The target was 8-oxo-dGTP diphosphatase from Owenweeksia hongkongensis.

Target sequence: MIRVVCAIIKNADGKLLLTQRSGKMDHSYHWEFPGGKVENDETDYAAITREIWEELQIEVEPLKKLTQVDWQYPNKKIALVPIICEIRSGTLNLNEHLDFVWLAINELTELNVLGADREVVNNLKRVYEN

Starting antibody Fv, numbered sequentially along each chain: VH: QVQLVQSGAEVKKPGASVKVSCKASGYSISSYGLSWVRQAPGQGLEWMGVIYVEAPTKYAQKLQGRVTMTTDTSTSTAYMELRSLRSDDTAVYYCARSIGGTLGVWGQGTTVTVSS VL: DIQMTQSPSSLSASVGDRVTITCRASEDINNGLSWYQQKPGKAPKLLIYAADKLQTGVPSRFSGSGSGTDFTLTISSLQPEDFATYYCQQRHDGITFGQGTKLEIK

Modelled complex:
Amino acid sequence: MIRVVCAIIKNADGKLLLTQRSGKMDHSYHWEFPGGKVENDETDYAAITREIWEELQIEVEPLKKLTQVDWQYPNKKIALVPIICEIRSGTLNLNEHLDFVWLAINELTELNVLGADREVVNNLKRVYEN
Amino acid sequence: QVQLVQSGAEVKKPGASVKVSCKASGYSISSYGLSWVRQAPGQGLEWMGVIYVEAPTKYAQKLQGRVTMTTDTSTSTAYMELRSLRSDDTAVYYCARSIGGTLGVWGQGTTVTVSS
Amino acid sequence: DIQMTQSPSSLSASVGDRVTITCRASEDINNGLSWYQQKPGKAPKLLIYAADKLQTGVPSRFSGSGSGTDFTLTISSLQPEDFATYYCQQRHDGITFGQGTKLEIK
């Protein structure tokens, strides 16, 4: 099982950041919360800080881990750990991803979101709507 | 309903600049990129670039250095300025909302005529 | 830059005809292709995105197919309002349009 972290980032209007995978990536053109694999000897917080800097050129402060999502893709099983993050500095610059959006939680269900990230969206809806 | 409404037609002399506005309604301009596309008379569509509220603008390489795109979130308006105008800049200029490079909502177009 | 080549550049057809227009990318673009319709004096209108997905409000006589480098737009039974210019557009790396295909009444 591969451990993966993703960042839940809100702007001043309370909208969430999602990024679109490029046509050269697996799951081409799917939308996801930005993140990546936890490397050897990293904490989850170190991993998300590194991944967001590498992918988006922003510095984030990790604040809180959310409920882990275990997901079975055809060729791999992942443990996805969503992490609430706050932007400390920088301006979004997409180094790998094709595009990004800022959307309210109820708008995310209309995007073609990657499988595990769909479950993160569902969990977020339950928490924020209750 | 999502709508993009552009400024009116412009007539310019070579060497001048033009600034076209695109006012968005029905969504937040901070949510998505906005592309600019132009079309010379009798010609096809030419992408000029995409502006984001809080991310670097991407410009078509042919226009790099002559075009500036900006936004004003307080008025929900995007702007495209093209400098050092030439007669071959005569075109209809469109703004279009970009989601992953798909242009689903377009402004009505702004005719810019460059003549002496 | 990824070049998009449409074929044919123009065609004549009658109401009720089945029409196909092709688009070829200079490199593999996966399904990162859209089709647009443009009538004279009007802005382009999105018909198909992700190669084969129909935009909301577009009649079902329009369909798209293909992936990689070769793509097709099909109009299954041509209507009077379908006479227009059609553009393909890639989103794989930047944005590039095909040169257009003008569909005229016969």

All structures and effects on binding described here came from computational prediction, not from laboratory measurement.

The first mutant combined heavy-chain A55G with light-chain H92Y, and was predicted to be a stronger binder than the starting design. In CDR-L3, H92 had rested against target G23 and hydrogen-bonded to target Y29. The larger tyrosine gave up that bond but lay across both G23 and K24 of a target loop. In CDR-H2, A55 had leaned on target F100. Glycine only grazed this area, and neighbouring heavy-chain P56 now settled against F100. Either rearrangement could have supplied the gain. Both mutations were carried forward, and this mutant became the current lead.

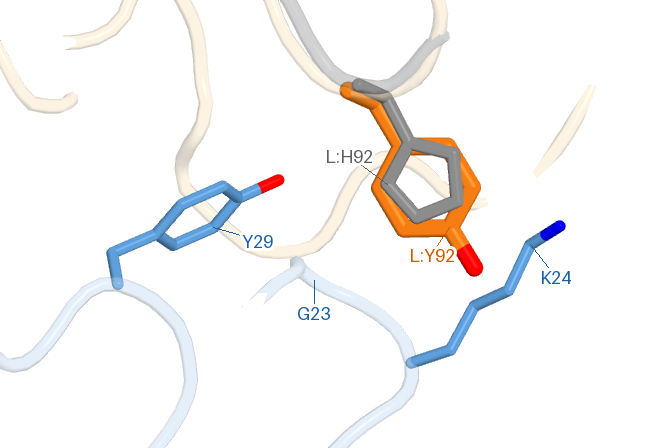
Light-chain H92Y beside target G23, K24 and Y29, with the old side chain in gray, the new one in orange and target residues in blue. Here and below, any dashes link polar atoms that lie close in one sampled model; only those that persist from model to model count as bonds in the text.

With heavy-chain G101R and light-chain Y92R, the next mutant was expected to bind far more weakly than the current lead. G101 in CDR-H3 had only brushed target D99, whereas arginine lay against target L98 and hydrogen-bonded to its backbone. Light-chain R92 lost the tyrosine's hold on target G23 and K24, keeping only faint contacts, and the whole binding pose shifted. A new hydrogen bond was thus no guarantee of a better design, though the blame could not be divided between the mutations.

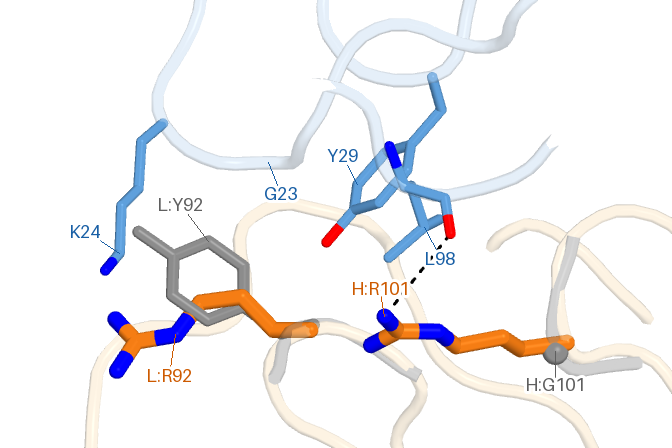
Light-chain Y92R and heavy-chain G101R, with target G23, K24, Y29 and L98.

Heavy-chain P56N lost heavily to the current lead on predicted affinity. The proline had sat against target F100, and with asparagine the complex could not be modelled reliably. Proline offers a nonpolar ring and restricts the backbone, so a flexible, polar replacement may have unsettled CDR-H2.

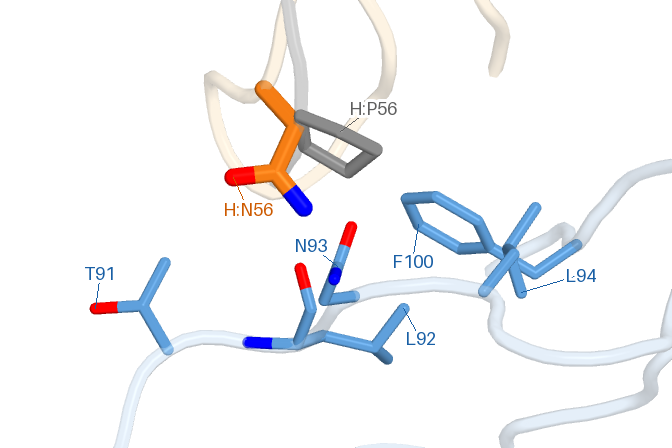
Heavy-chain P56N, laid onto the earlier design's pose, near target T91, L92, N93, L94 and F100.

The mutant carrying heavy-chain G55P and I99Y was predicted to be a much weaker binder than the current lead. G55 had lightly touched target T91, L92 and F100, and I99 in CDR-H3 had skimmed target W31 and D99. No trustworthy binding arrangement emerged for the mutant. Proline might have distorted CDR-H2, or tyrosine might have been too bulky, but the pair could not distinguish these possibilities.

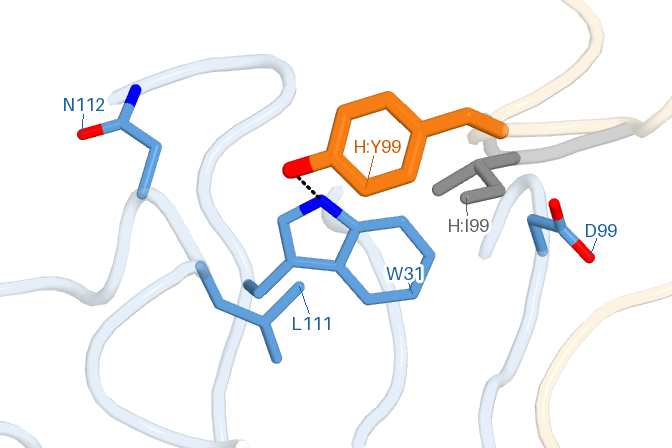
Heavy-chain I99Y near target W31, D99, L111 and N112.

Heavy-chain M52 in place of tyrosine, the Y52M mutant, was expected to bind far less tightly than the current lead. Y52 in CDR-H2 had done double duty, hydrogen-bonding to target D99 while resting against target F100. The mutant's placement on the target was uncertain. Methionine is hydrophobic but has neither a hydroxyl nor an aromatic ring, so it probably could not serve this adjacent acidic and aromatic pair.

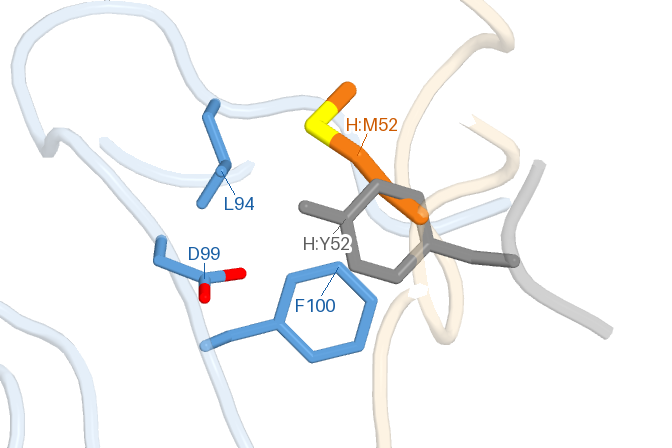
Heavy-chain Y52M, laid onto the earlier design's pose, near target L94, D99 and F100.

Against the current lead, heavy-chain S98D lost on computed affinity. The small, neutral serine in CDR-H3 had made only glancing contact with target D99. Aspartate put a negative charge close to that carboxylate, making repulsion the likely cause. Even a residue that contributes little contact can be constrained by the charge opposite it.

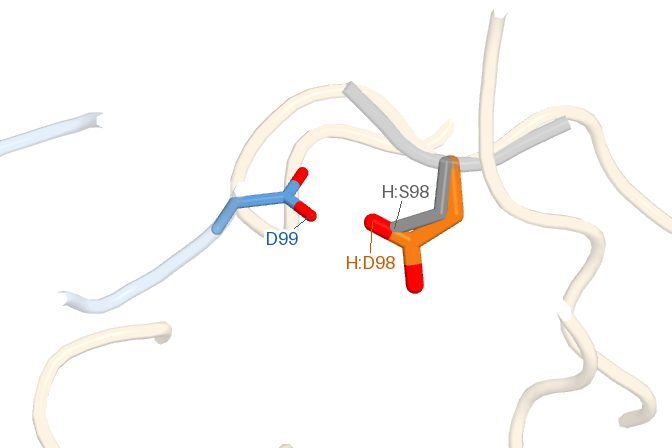
Heavy-chain S98D beside target D99.

The light-chain R91I mutant was predicted to be a stronger binder than the current lead. Both arginine and isoleucine at this CDR-L3 position lay against target Y29, so the contact alone did not explain the difference. Plausibly, a compact hydrophobic side chain covered the aromatic ring without the cost of partly burying a long, charged one. R91I was kept, and this mutant became the current lead.

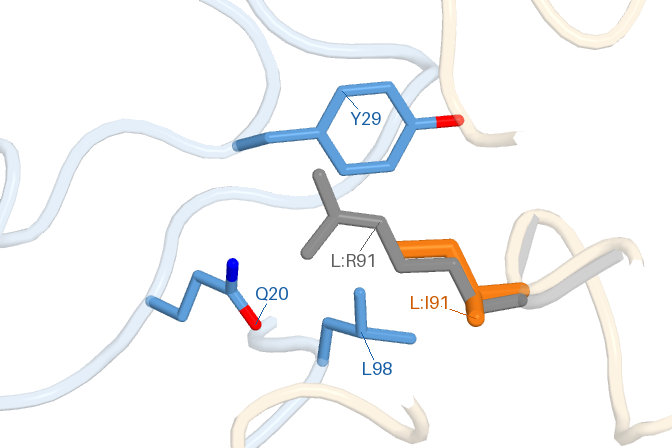
Light-chain R91I with target Q20, Y29 and L98.

Heavy-chain E54G was expected to bind about as tightly as the current lead. The CDR-H2 glutamate had only skirted target L92, F100 and W102, and glycine just brushed target T91. The side chain apparently contributed little, and the mutation was not adopted.

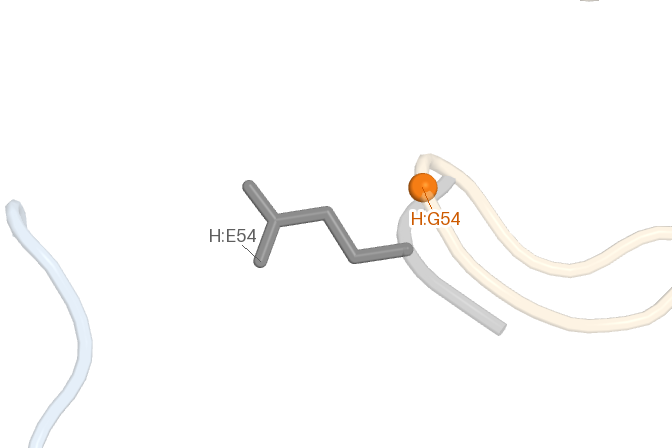
Heavy-chain E54G, with no target residue close enough to be drawn.

Heavy-chain P56N, now made in the background containing light-chain I91, lost by a wide margin to the current lead on predicted affinity. Here the proline had only slight contact with target L92, N93 and F100. Asparagine hydrogen-bonded to the backbone of target L92, while heavy-chain V53 moved against target F100 and W102, and heavy-chain E54 against target L92. However, heavy-chain Y52 lost its hydrogen bond to target D99, and light-chain N31 came away from target Y29. This suggested that proline mattered less for its own contacts than for shaping the loop that presented Y52.

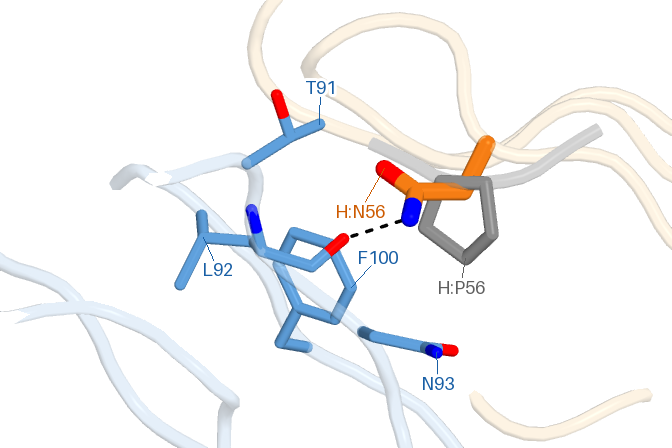
Heavy-chain P56N with target T91, L92, N93 and F100.

Pairing heavy-chain E54F with T57P gave a mutant modelled as a weaker binder than the current lead. Unlike the loosely engaged glutamate, F54 nestled against target N11, D13 and W102, and its backbone hydrogen-bonded to W102. Position 57 made no lasting contact as either threonine or proline. These added contacts did not explain the decline. An aromatic ring beside polar residues or a proline straining CDR-H2 might have been responsible, but neither mutation was tested alone.

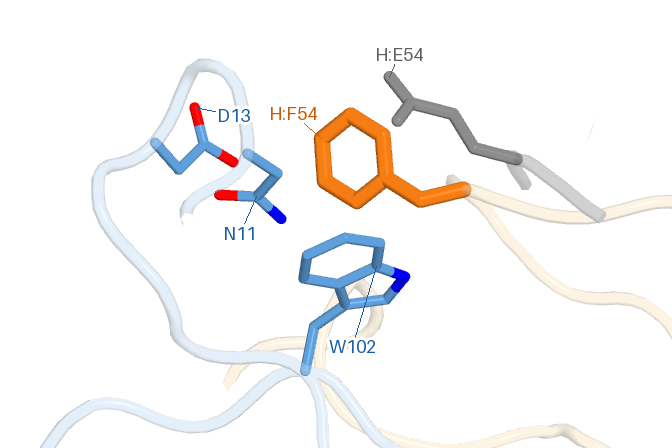
Heavy-chain E54F with target N11, D13 and W102.

Heavy-chain P56N together with light-chain D93E was expected to bind far more weakly than the current lead. N56 only grazed target L92 and N93, and E93 in CDR-L3 just reached target K24, where aspartate had made no consistent contact. Heavy-chain V53 and E54 again moved against the target, while the bond from heavy-chain Y52 to target D99 disappeared and light-chain N30 lost its packing against target Y29. The resemblance to P56N alone suggested that this mutation dominated, and D93E did not rescue it.

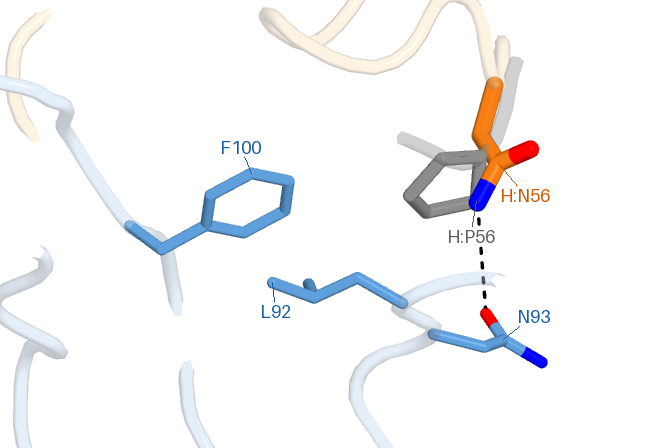
Heavy-chain P56N near target L92, N93 and F100.

The mutant with heavy-chain E54G and P56N fell far behind the current lead on predicted affinity. G54 made no stable contact, N56 hydrogen-bonded to the backbone of target L92, and heavy-chain V53 met target F100 and W102. Heavy-chain Y52 now lost its interactions with both target D99 and F100, and light-chain N30 no longer rested on target Y29. Because E54G alone had been roughly neutral, P56N was the likely cause.

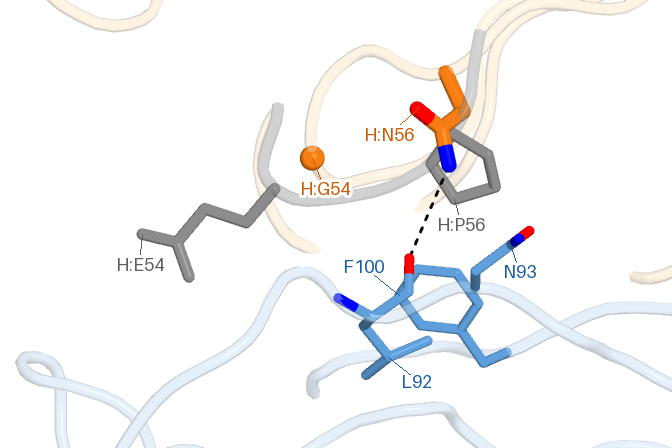
Heavy-chain P56N and E54G near target L92, N93 and F100.

The heavy-chain G100I mutant was predicted to be a far weaker binder than the current lead. G100 in CDR-H3 had hydrogen-bonded to target D99 through its backbone, and with isoleucine no dependable complex was obtained. Glycine allows close approach and unusual backbone angles, either of which a branched side chain could have prevented.

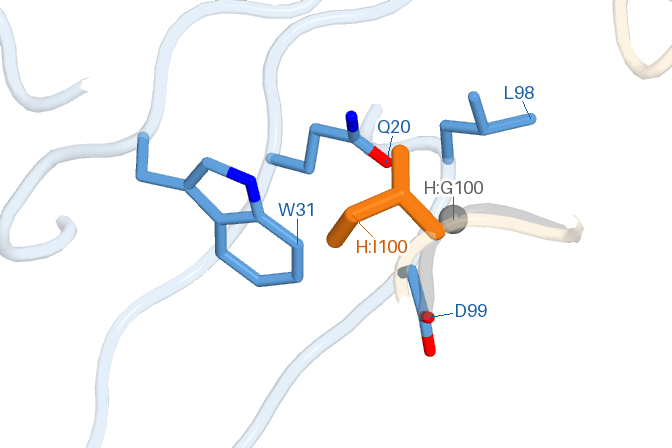
Heavy-chain G100I, laid onto the earlier design's pose, near target Q20, W31, L98 and D99.

Light-chain Y92K was expected to bind more weakly than the current lead. Tyrosine had covered target G23 and K24, whereas lysine only brushed target K24, Y29 and L98. Heavy-chain I99 also lost its packing against target W31, as did light-chain N31 against target Y29. As with arginine earlier, a flexible positive side chain seemed a poor substitute for a flat ring beside a target lysine.

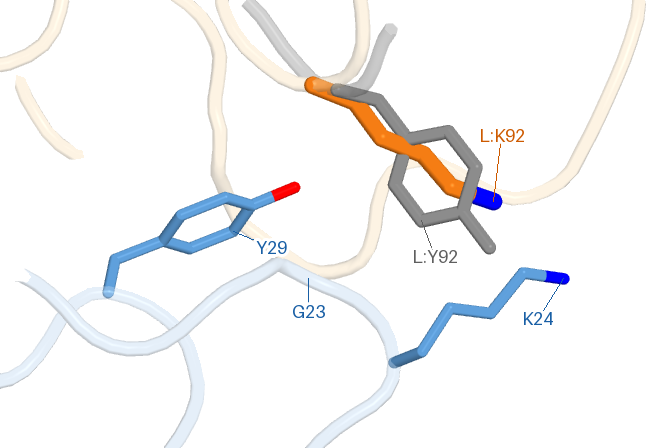
Light-chain Y92K with target G23, K24 and Y29.

The best design overall carried heavy-chain A55G and light-chain R91I and H92Y. Its interface was modelled with confidence, and it was predicted to bind far more strongly than the starting design.

Final sequence: VH: QVQLVQSGAEVKKPGASVKVSCKASGYSISSYGLSWVRQAPGQGLEWMGVIYVEGPTKYAQKLQGRVTMTTDTSTSTAYMELRSLRSDDTAVYYCARSIGGTLGVWGQGTTVTVSS VL: DIQMTQSPSSLSASVGDRVTITCRASEDINNGLSWYQQKPGKAPKLLIYAADKLQTGVPSRFSGSGSGTDFTLTISSLQPEDFATYYCQQIYDGITFGQGTKLEIK

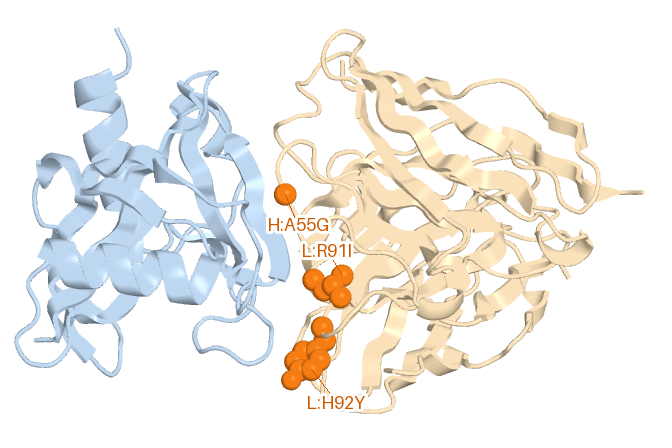
The whole final complex, with the target in pale blue, the binder in pale orange and side chains that differ from the start as orange spheres.

Taken together, the predictions favored a heavy chain fitted along the target strand from D99 to L103. Heavy-chain Y52 supplied a hydroxyl and a ring for target D99 and F100, G100 brought its backbone to target D99, and P56 apparently held CDR-H2 in shape. Heavy-chain S31 bonded to the backbone of target W102, Y32 covered target V101 and L103, and I99 met target W31, though none of these was varied alone.

On the light chain, the predictions favored surrounding target Y29 with hydrophobic I91, supported by N30, N31 and the backbone of I29, and laying aromatic Y92 across target G23 and K24. They disfavored negative charge at heavy-chain 98, bulk at heavy-chain 100, positive charge at light-chain 91 or 92, and new CDR-H2 contacts gained at the cost of the bond between heavy-chain Y52 and target D99.